# Side-chain changes in a minibinder against a PIN domain-containing protein

Target, a PIN domain-containing protein: MSERVETVVLDSEALSAWIAQDRKLLAMLQVFHDMGADLVTGANTIVEVSHSRTNMPRLNWVLSRVKVEPVTEQAAKAAAELLKGAGLHGHKYAIDATVAEVALRQPKPVALLTSDNDDMTKLCGNQVRIIPL

Starting minibinder, 85 residues: MKEILEKVKEALKRLANLIPELGISPIKLAGLVLIAEPSIKERILELTEDEEEKEEVKQFFKEEFEKVFDAAEKRQAELEAEAAQ

Backbone model:
């Protein structure tokens, strides 16, 4: 565990937990903050975490502490290649693939906080430390 | 396998008992434990061949690491209550 992490990538479930003030997520974020890690997410996680009852001021506060990476054409094509390599169906896994693409291009070492451990392992391989929520 | 799990349990007990003495915030310690747990669990599961035994390992990690997190939260709440007096 004492291994340094430069970048922490949050998927939509991690953002949702942060919005909800989940105590376990907050405890892990405190550790990463203290070691100086940057927090990053992919832009499509905003779409995935949002619903009609979302506390928008809370979401915006969380996002102000995170680097939000756009899904460019280049990023989308790279994410599609990850799906092909993992044998995953793009319709179902499109947002996961864009988060994995973001994680794979961040300054290493990278940790990815996700509840979708198996799929993210298939997409990222051993290049990213998967921390299950 | 039971010997390895008992060593993990004893290490977790030592860690929980040291929270007041270490000067580390209880929540930071809980975070460190949560970050480390998946790697430790996965390595033990790799050594476990029996499927029923794998489920016991998963349940052990769920239960024992939750105890450490709960102890840290309890200690944090005690410190906050003492500071408010």
């Amino acid at each position: 565990m004492s291994e340094r992490v430069e970048t922490v990538v949050l998927d939509s479930e991690a953002l949702s937990a942060w919005i909800a003030q989940d105590r376990k997520l907050l405890a892990m974020l405190q550790v990463f903050h203290d070691m100086g890690a940057d927090l990053v997410t992919g832009a499509n996680t905003i779409v995935e975490v949002s619903h009609s009852r979302t506390n928008m001021p809370r979401l915006n506060w969380v996002l102000s502490r995170v680097k939000v990476e756009p899904v460019t054409e280049q990023a989308a094509k790279a994410a599609a290649e990850l799906l092909k390599g993992a044998g995953l169906h793009g319709h179902k896994y499109a947002i996961d693939a864009t988060v994995a693409e973001v994680a794979l291009r961040q300054p290493k070492p990278v940790a990815l906080l996700t509840s979708d451990n198996d799929d993210m392992t298939k997409l990222c391989g051993n290049q990213v430390r998967i921390i299950p929520l | 396998m039971k010997e390895i799990l008992e060593k993990v349990k004893e290490a977790l007990k030592r860690l929980a008992n040291l929270i007041p003495e270490l000067g580390i915030s209880p929540i930071k310690l809980a975070g460190l434990v949560l970050i480390a747990e998946p790697s430790i669990k996965e390595r033990i599961l790799e050594l476990t061949e029996d499927e029923e035994e794998k489920e016991e390992v998963k349940q052990f990690f769920k239960e024992e690491f939750e105890k450490v997190f709960d102890a840290a939260e309890k200690r944090q709440a005690e410190l906050e209550a003492e500071a408010a007096q």

The site centred on a helical stretch of the target, where A27, M28, V31 and F32 offered a nonpolar surface between the basic R23 and K24 and the acidic D34. Target M1 and the strand residues R129 and P132 also took part. The binder's second helix covered the nonpolar surface, while its third faced the basic pair.

Every structure and outcome described here was computed, and none was measured. Each mutant was made from, and compared with, the best design up to that point, called the reference. All changes were in the binder, and target residues are identified as such.

## 1. I35→K, A36→Y, F69→Y and E73→D

Together, these changes were predicted to be very harmful. The mutant could not be placed reliably on the target. In the reference, I35 lay against target M28, V31 and F32, A36 met target M1, and F69 and E73 engaged target R23. Bringing a charged lysine into the nonpolar patch was a plausible cause, though the other changes may have contributed.

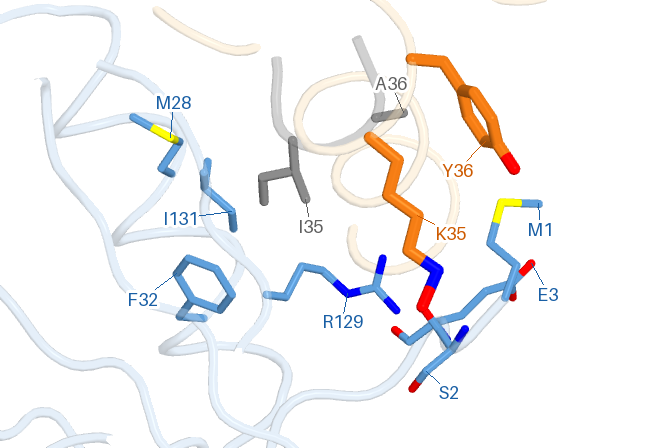
I35→K and A36→Y near target M1, M28, F32 and R129, with old side chains in gray, new ones in orange and target residues in blue. The close-ups each come from a single predicted structure, whose polar contacts are dashed; a bond that most other predictions lack is treated as absent in the text.

## 2. L34→M

This change was predicted to be harmless, bringing no real gain or loss, and the reference was kept. Like leucine, methionine rested against target K24 and M28, although A36 lost touch with target M1. A flexible nonpolar side chain of similar size apparently served equally well at this position in the second helix.

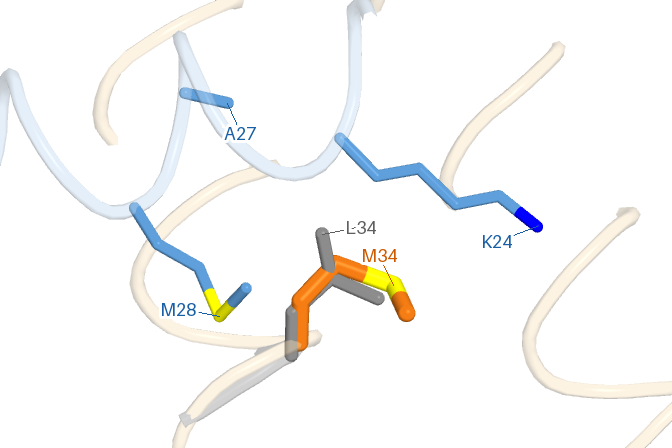
L34→M beside target K24, A27 and M28.

## 3. K28→F, L32→Y, I35→Q and F69→S

The prediction for this set was severe harm, with no dependable binding arrangement. Phenylalanine could not reproduce the salt bridge from K28 to target D34, and tyrosine added bulk where L32 had met target M1 and V31. Glutamine and serine put polar groups in place of two nonpolar contact residues. The loss could not be assigned to any one change.

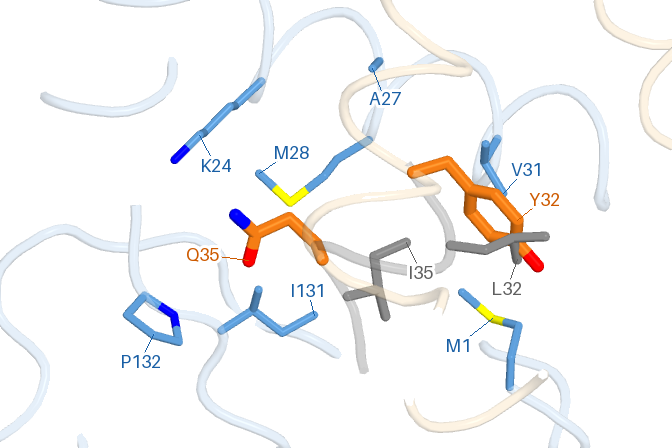
I35→Q and L32→Y near target M1, M28 and V31.

## 4. I27→V, G31→R, L34→A and F69→L

These changes were also predicted to be highly harmful, leaving the binder's position uncertain. G31 had sat just within reach of target A27, M28 and V31, where there was probably little room for arginine. The remaining changes all shrank side chains that had lain against target R23, K24, A27 or M28. Crowding and lost nonpolar surface were both possible explanations.

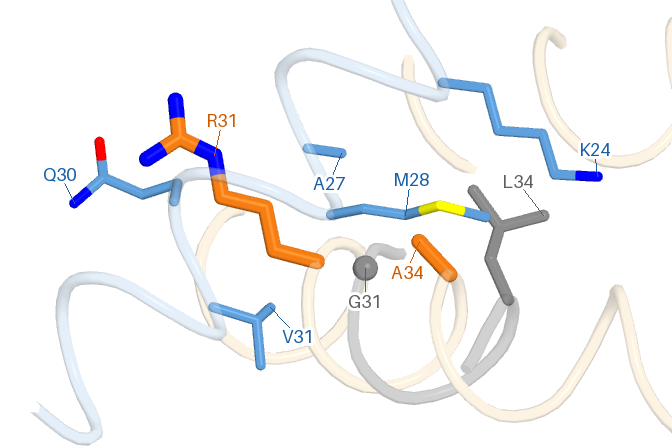
G31→R and L34→A near target K24, A27, M28 and V31.

## 5. L32→D, A36→G, F69→L and E73→S

Modelling marked this mutant as very harmful and gave no trustworthy complex. Aspartate introduced a charge where L32 had touched target M1 and V31, and glycine removed the methyl group that had met target M1. In the third helix, the ring beside target R23 and K24 disappeared, as did the acid that had paired with that arginine. Both contacting helices may therefore have suffered.

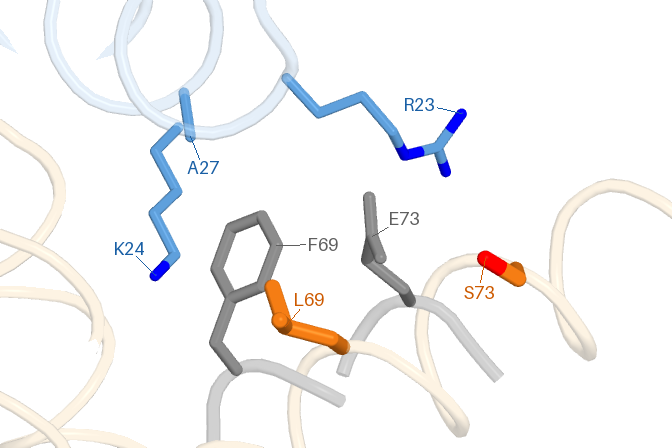
F69→L and E73→S near target R23, K24 and A27, with the mutant laid onto the earlier design's pose.

## 6. L34→Y and E66→Q

This pair was predicted to be harmful. Tyrosine still contacted target K24 and M28, but at position 66 the salt bridge to target K24 became a hydrogen bond from neutral glutamine. Either the lost charge attraction or a poorer fit of the bulky ring could have accounted for the decline.

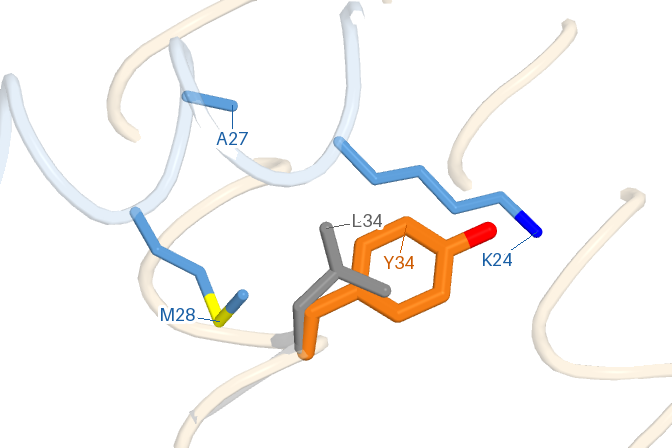
L34→Y beside target K24, A27 and M28.

## 7. E66→D and F69→E

A strongly harmful effect was predicted for these third-helix changes, and no convincing complex emerged. Acids might seem well matched to target R23 and K24, but both basic residues have long hydrocarbon stems, which the F69 ring had probably covered. Glutamate offered much less nonpolar surface, while the shorter aspartate at 66 may have struggled to reach the lysine.

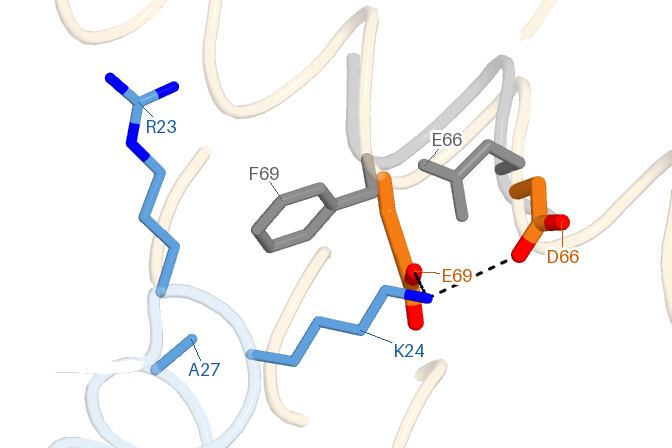
F69→E and E66→D near target R23, K24 and A27.

## 8. I19→Y

Tyrosine here was predicted to be helpful, and the mutant became the reference. Position 19 lay in the first helix, and neither residue made lasting contact with the target. An effect on the binder's own fold was conceivable, but the contacts did not explain the gain.

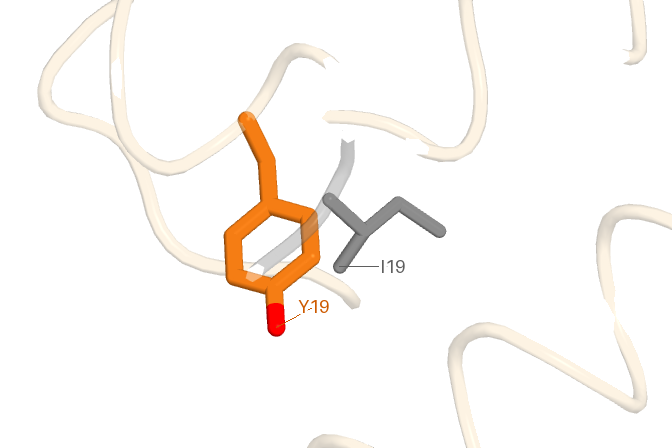
I19→Y, with no target residue close enough to be drawn.

## 9. I27→E and G31→A

The two changes were predicted to do great harm, and the binder found no reliable placement. Glutamate put a charge where I27 had rested against the methyl group of target A27. Alanine added a side chain where G31 had closely approached target A27, M28 and V31. Even that small addition might have held the helices apart, but it was not tested alone.

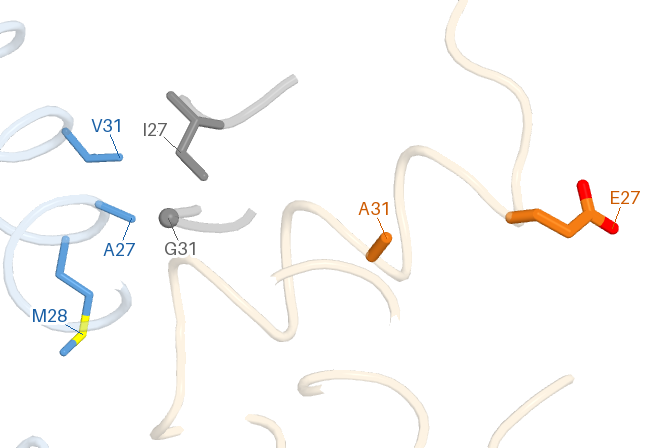
G31→A and I27→E near target A27, M28 and V31, with the mutant laid onto the earlier design's pose.

## 10. I35→L

Although chemically conservative, this change was predicted to be very harmful. Leucine preserved the contacts with target M28, V31 and F32 and the backbone hydrogen bond to target R129, and it also reached target M1 and I131. The contacts thus did not explain the loss. Isoleucine branches closer to the backbone than leucine does, and that shape may have fitted the patch better.

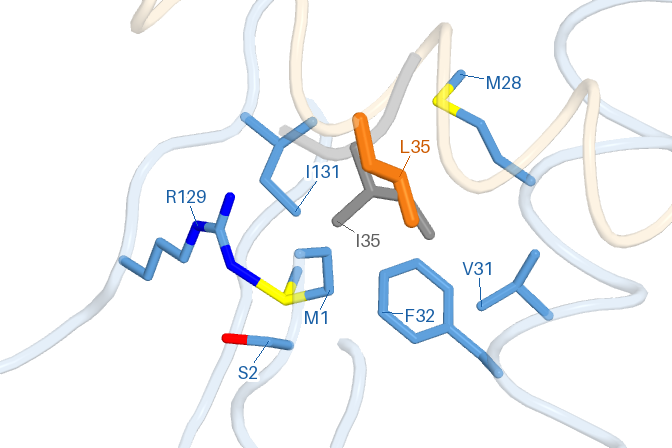
I35→L among target M1, M28, V31, F32, R129 and I131.

## 11. A30→G and F69→W

This combination was predicted to be helpful, and both changes were carried forward. Position 30 had no steady contact with the target before or after. Tryptophan at 69 kept the contacts with target R23 and K24 and extended to target A27. Its broader ring offered a likely explanation, although a contribution from the glycine could not be excluded.

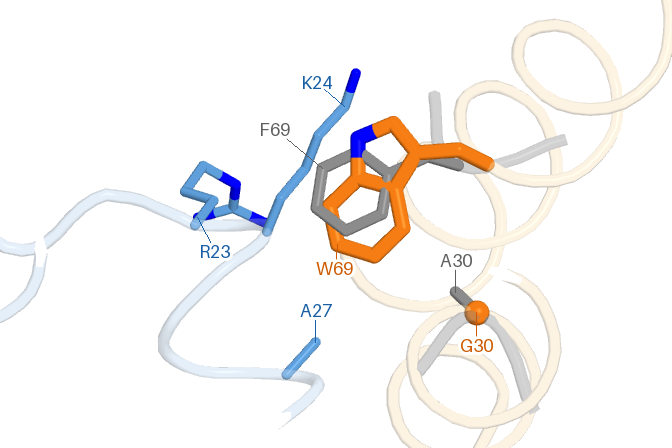
F69→W and A30→G, with target R23, K24 and A27.

## 12. V33→L, L34→V, T48→S and E66→W

The prediction for these changes was helpful, so all four entered the reference. Position 33 and the loop position 48 stayed clear of the target, while valine at 34 still met target K24 and M28. Tryptophan at 66 lay against target K24 in place of the former salt bridge, suggesting that a ring could substitute for charge pairing.

Elsewhere, I27 gained contact with target Q30, and D70 formed a salt bridge to target R23. K28 and E73 fitted less closely against target D34 and R23, respectively, but kept their salt bridges. No single change could be credited with the gain.

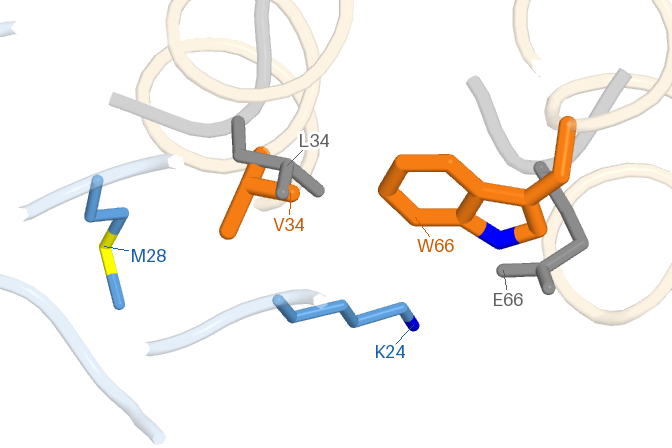
L34→V and E66→W beside target K24 and M28.

## 13. K28→T, L32→V, D70→N and E73→D

This mutant, too, was predicted to be helpful, and it replaced the reference. Threonine gave up the salt bridge to target D34 and only brushed that region, while valine at 32 merely grazed target V31. N70 no longer paired with target R23, but D73 lay against that arginine and formed a salt bridge with it, and E80 gained one as well. The rearranged acids may have outweighed the losses, and the bridge to target D34 appeared dispensable.

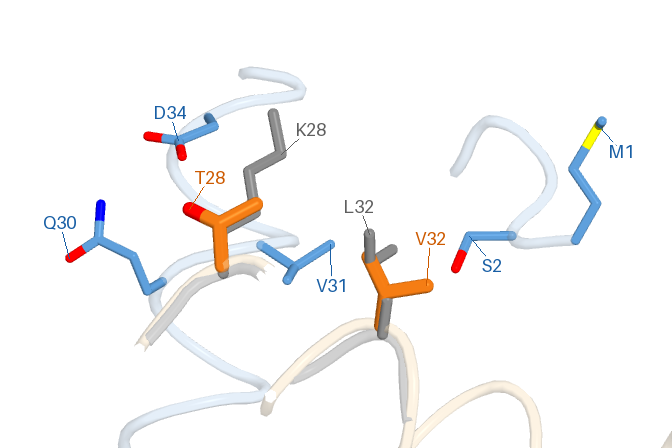
K28→T and L32→V near target Q30, V31 and D34.

## 14. W66→S

On its own, this change was predicted to be severely harmful. Serine did not maintain the contact with target K24. Although V32 moved closer to target V31, I27 lost its contacts with target A27 and Q30. The tryptophan therefore seemed to help seat the binder as a whole, in addition to covering the lysine.

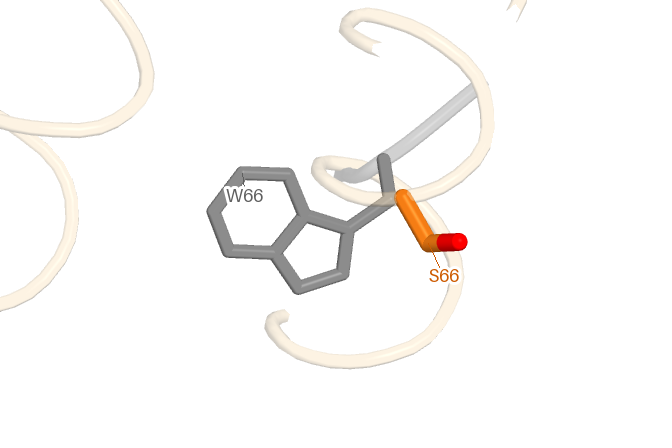
W66→S with the old binder laid onto the new pose and no target residue close enough to be drawn.

## 15. I35→V, A36→V, Q76→L and A77→R

These changes were predicted to be very harmful as a group, and the complex could not be modelled with confidence. Valine shortened the side chain that had covered target M28, V31 and F32, while A36 had by then no steady target contact. Q76 and A77 had lain at the fringe of target R23, so an arginine at 77 may have added charge repulsion to a poorer nonpolar fit.

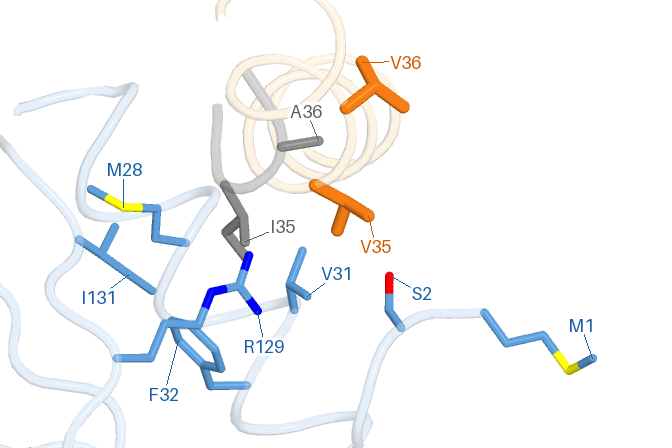
I35→V and A36→V near target M1, M28, V31 and F32.

## 16. I27→V

Removing a single carbon here was predicted to be highly harmful. Isoleucine had fitted against target A27 and Q30, whereas valine only skimmed the alanine. The binder shifted, separating P38 from target P132 and W66 from target K24. The full reach of isoleucine apparently helped hold distant parts of the interface in register.

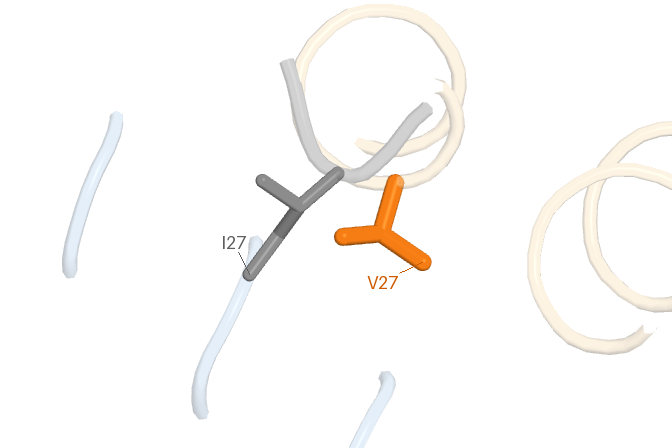
I27→V with the old binder laid onto the new pose and no target residue close enough to be drawn.

## 17. I27→V and W69→R

Great harm was predicted for this pair, which yielded no credible binding arrangement. The valine had already been damaging alone. Arginine additionally replaced the ring spanning target R23, K24 and A27 with a positive charge beside two basic residues, which probably compounded the problem.

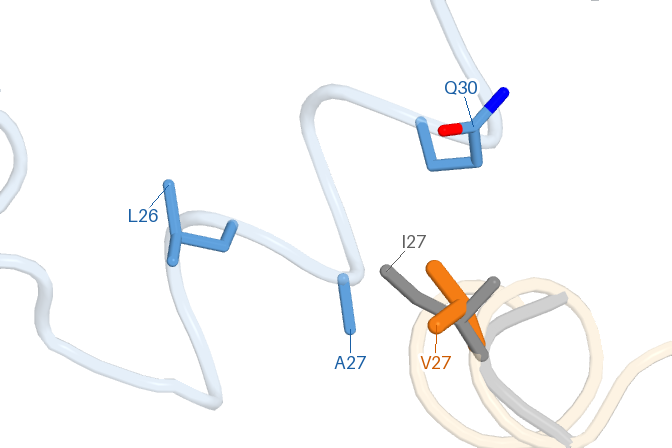
I27→V near target L26, A27 and Q30, with the mutant laid onto the earlier design's pose.

## 18. I27→Q and Q76→L

The mutant's changes were predicted to be strongly harmful. Glutamine at 27 retained the contact with target Q30 but lost that with target A27, while position 76 remained only marginally in touch with target R23. The result was consistent with a need for nonpolar contact at target A27, although the leucine was not tested separately.

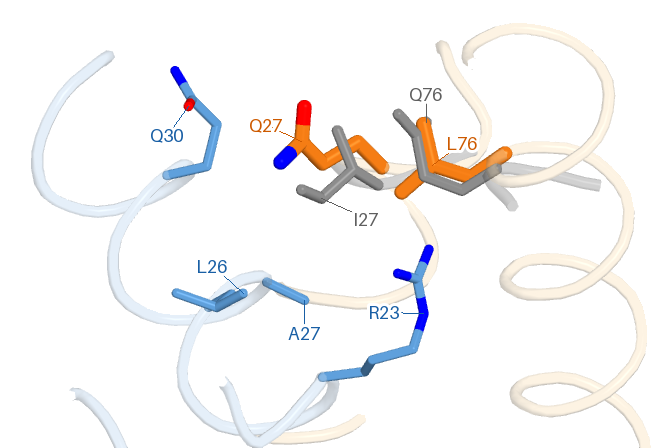
I27→Q and Q76→L near target R23, A27 and Q30.

## 19. V34→L, I35→V, D73→N and A77→Q

This set was predicted to be very harmful, and the binder's placement was again unresolved. Leucine at 34 had been accommodated in earlier references, and position 77 was peripheral. The likelier causes were the smaller valine against target M28, V31 and F32, and the neutral asparagine, which could not preserve the salt bridge to target R23.

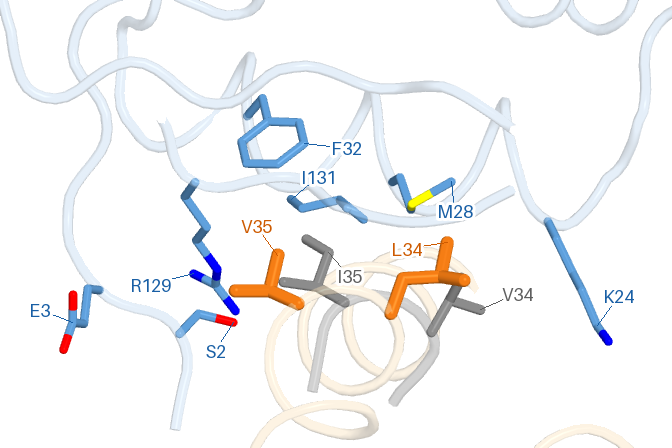
I35→V and V34→L near target K24, M28 and F32, with the mutant laid onto the earlier design's pose.

## The best design and the preferences of the target

Mutant 13 was the best design overall, with a confidently modelled interface and far better predicted binding than the starting binder. It carried I19→Y, K28→T, A30→G, L32→V, V33→L, L34→V, T48→S, E66→W, F69→W, D70→N and E73→D.

Final sequence: MKEILEKVKEALKRLANLYPELGISPITLGGVLVIAEPSIKERILELSEDEEEKEEVKQFFKEEFWKVWNAADKRQAELEAEAAQ

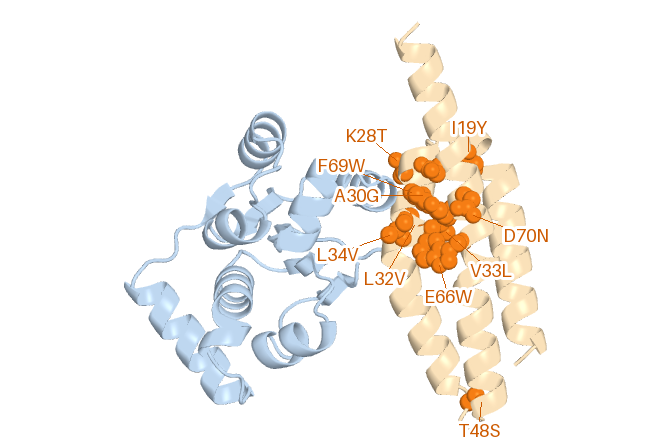
The whole final complex, with the target in pale blue, the binder in pale orange and side chains that differ from the start as orange spheres.

On the binder's second helix, the predictions favored precisely shaped nonpolar side chains: isoleucine at 27 against target A27 and Q30, and isoleucine at 35 against target M28, V31 and F32. Position 34 was more tolerant, accepting leucine, methionine or valine beside target K24 and M28. P38 met target P132 but was never varied, and G31 was replaced only in combinations, both of them harmful.

On the third helix, the predictions favored broad rings against the target's basic pair, with W66 on target K24 and W69 across target R23, K24 and A27. The acids D73 and E80 complemented them through salt bridges to target R23.

The clearest changes to avoid, each predicted to be very harmful alone, were valine at 27, leucine at 35 and serine at 66. With less certainty, because they were tested only alongside other changes, the predictions also disfavored polar or charged residues at 27 and 35, loss of the aromatic ring at 69, and loss of the acid at 73.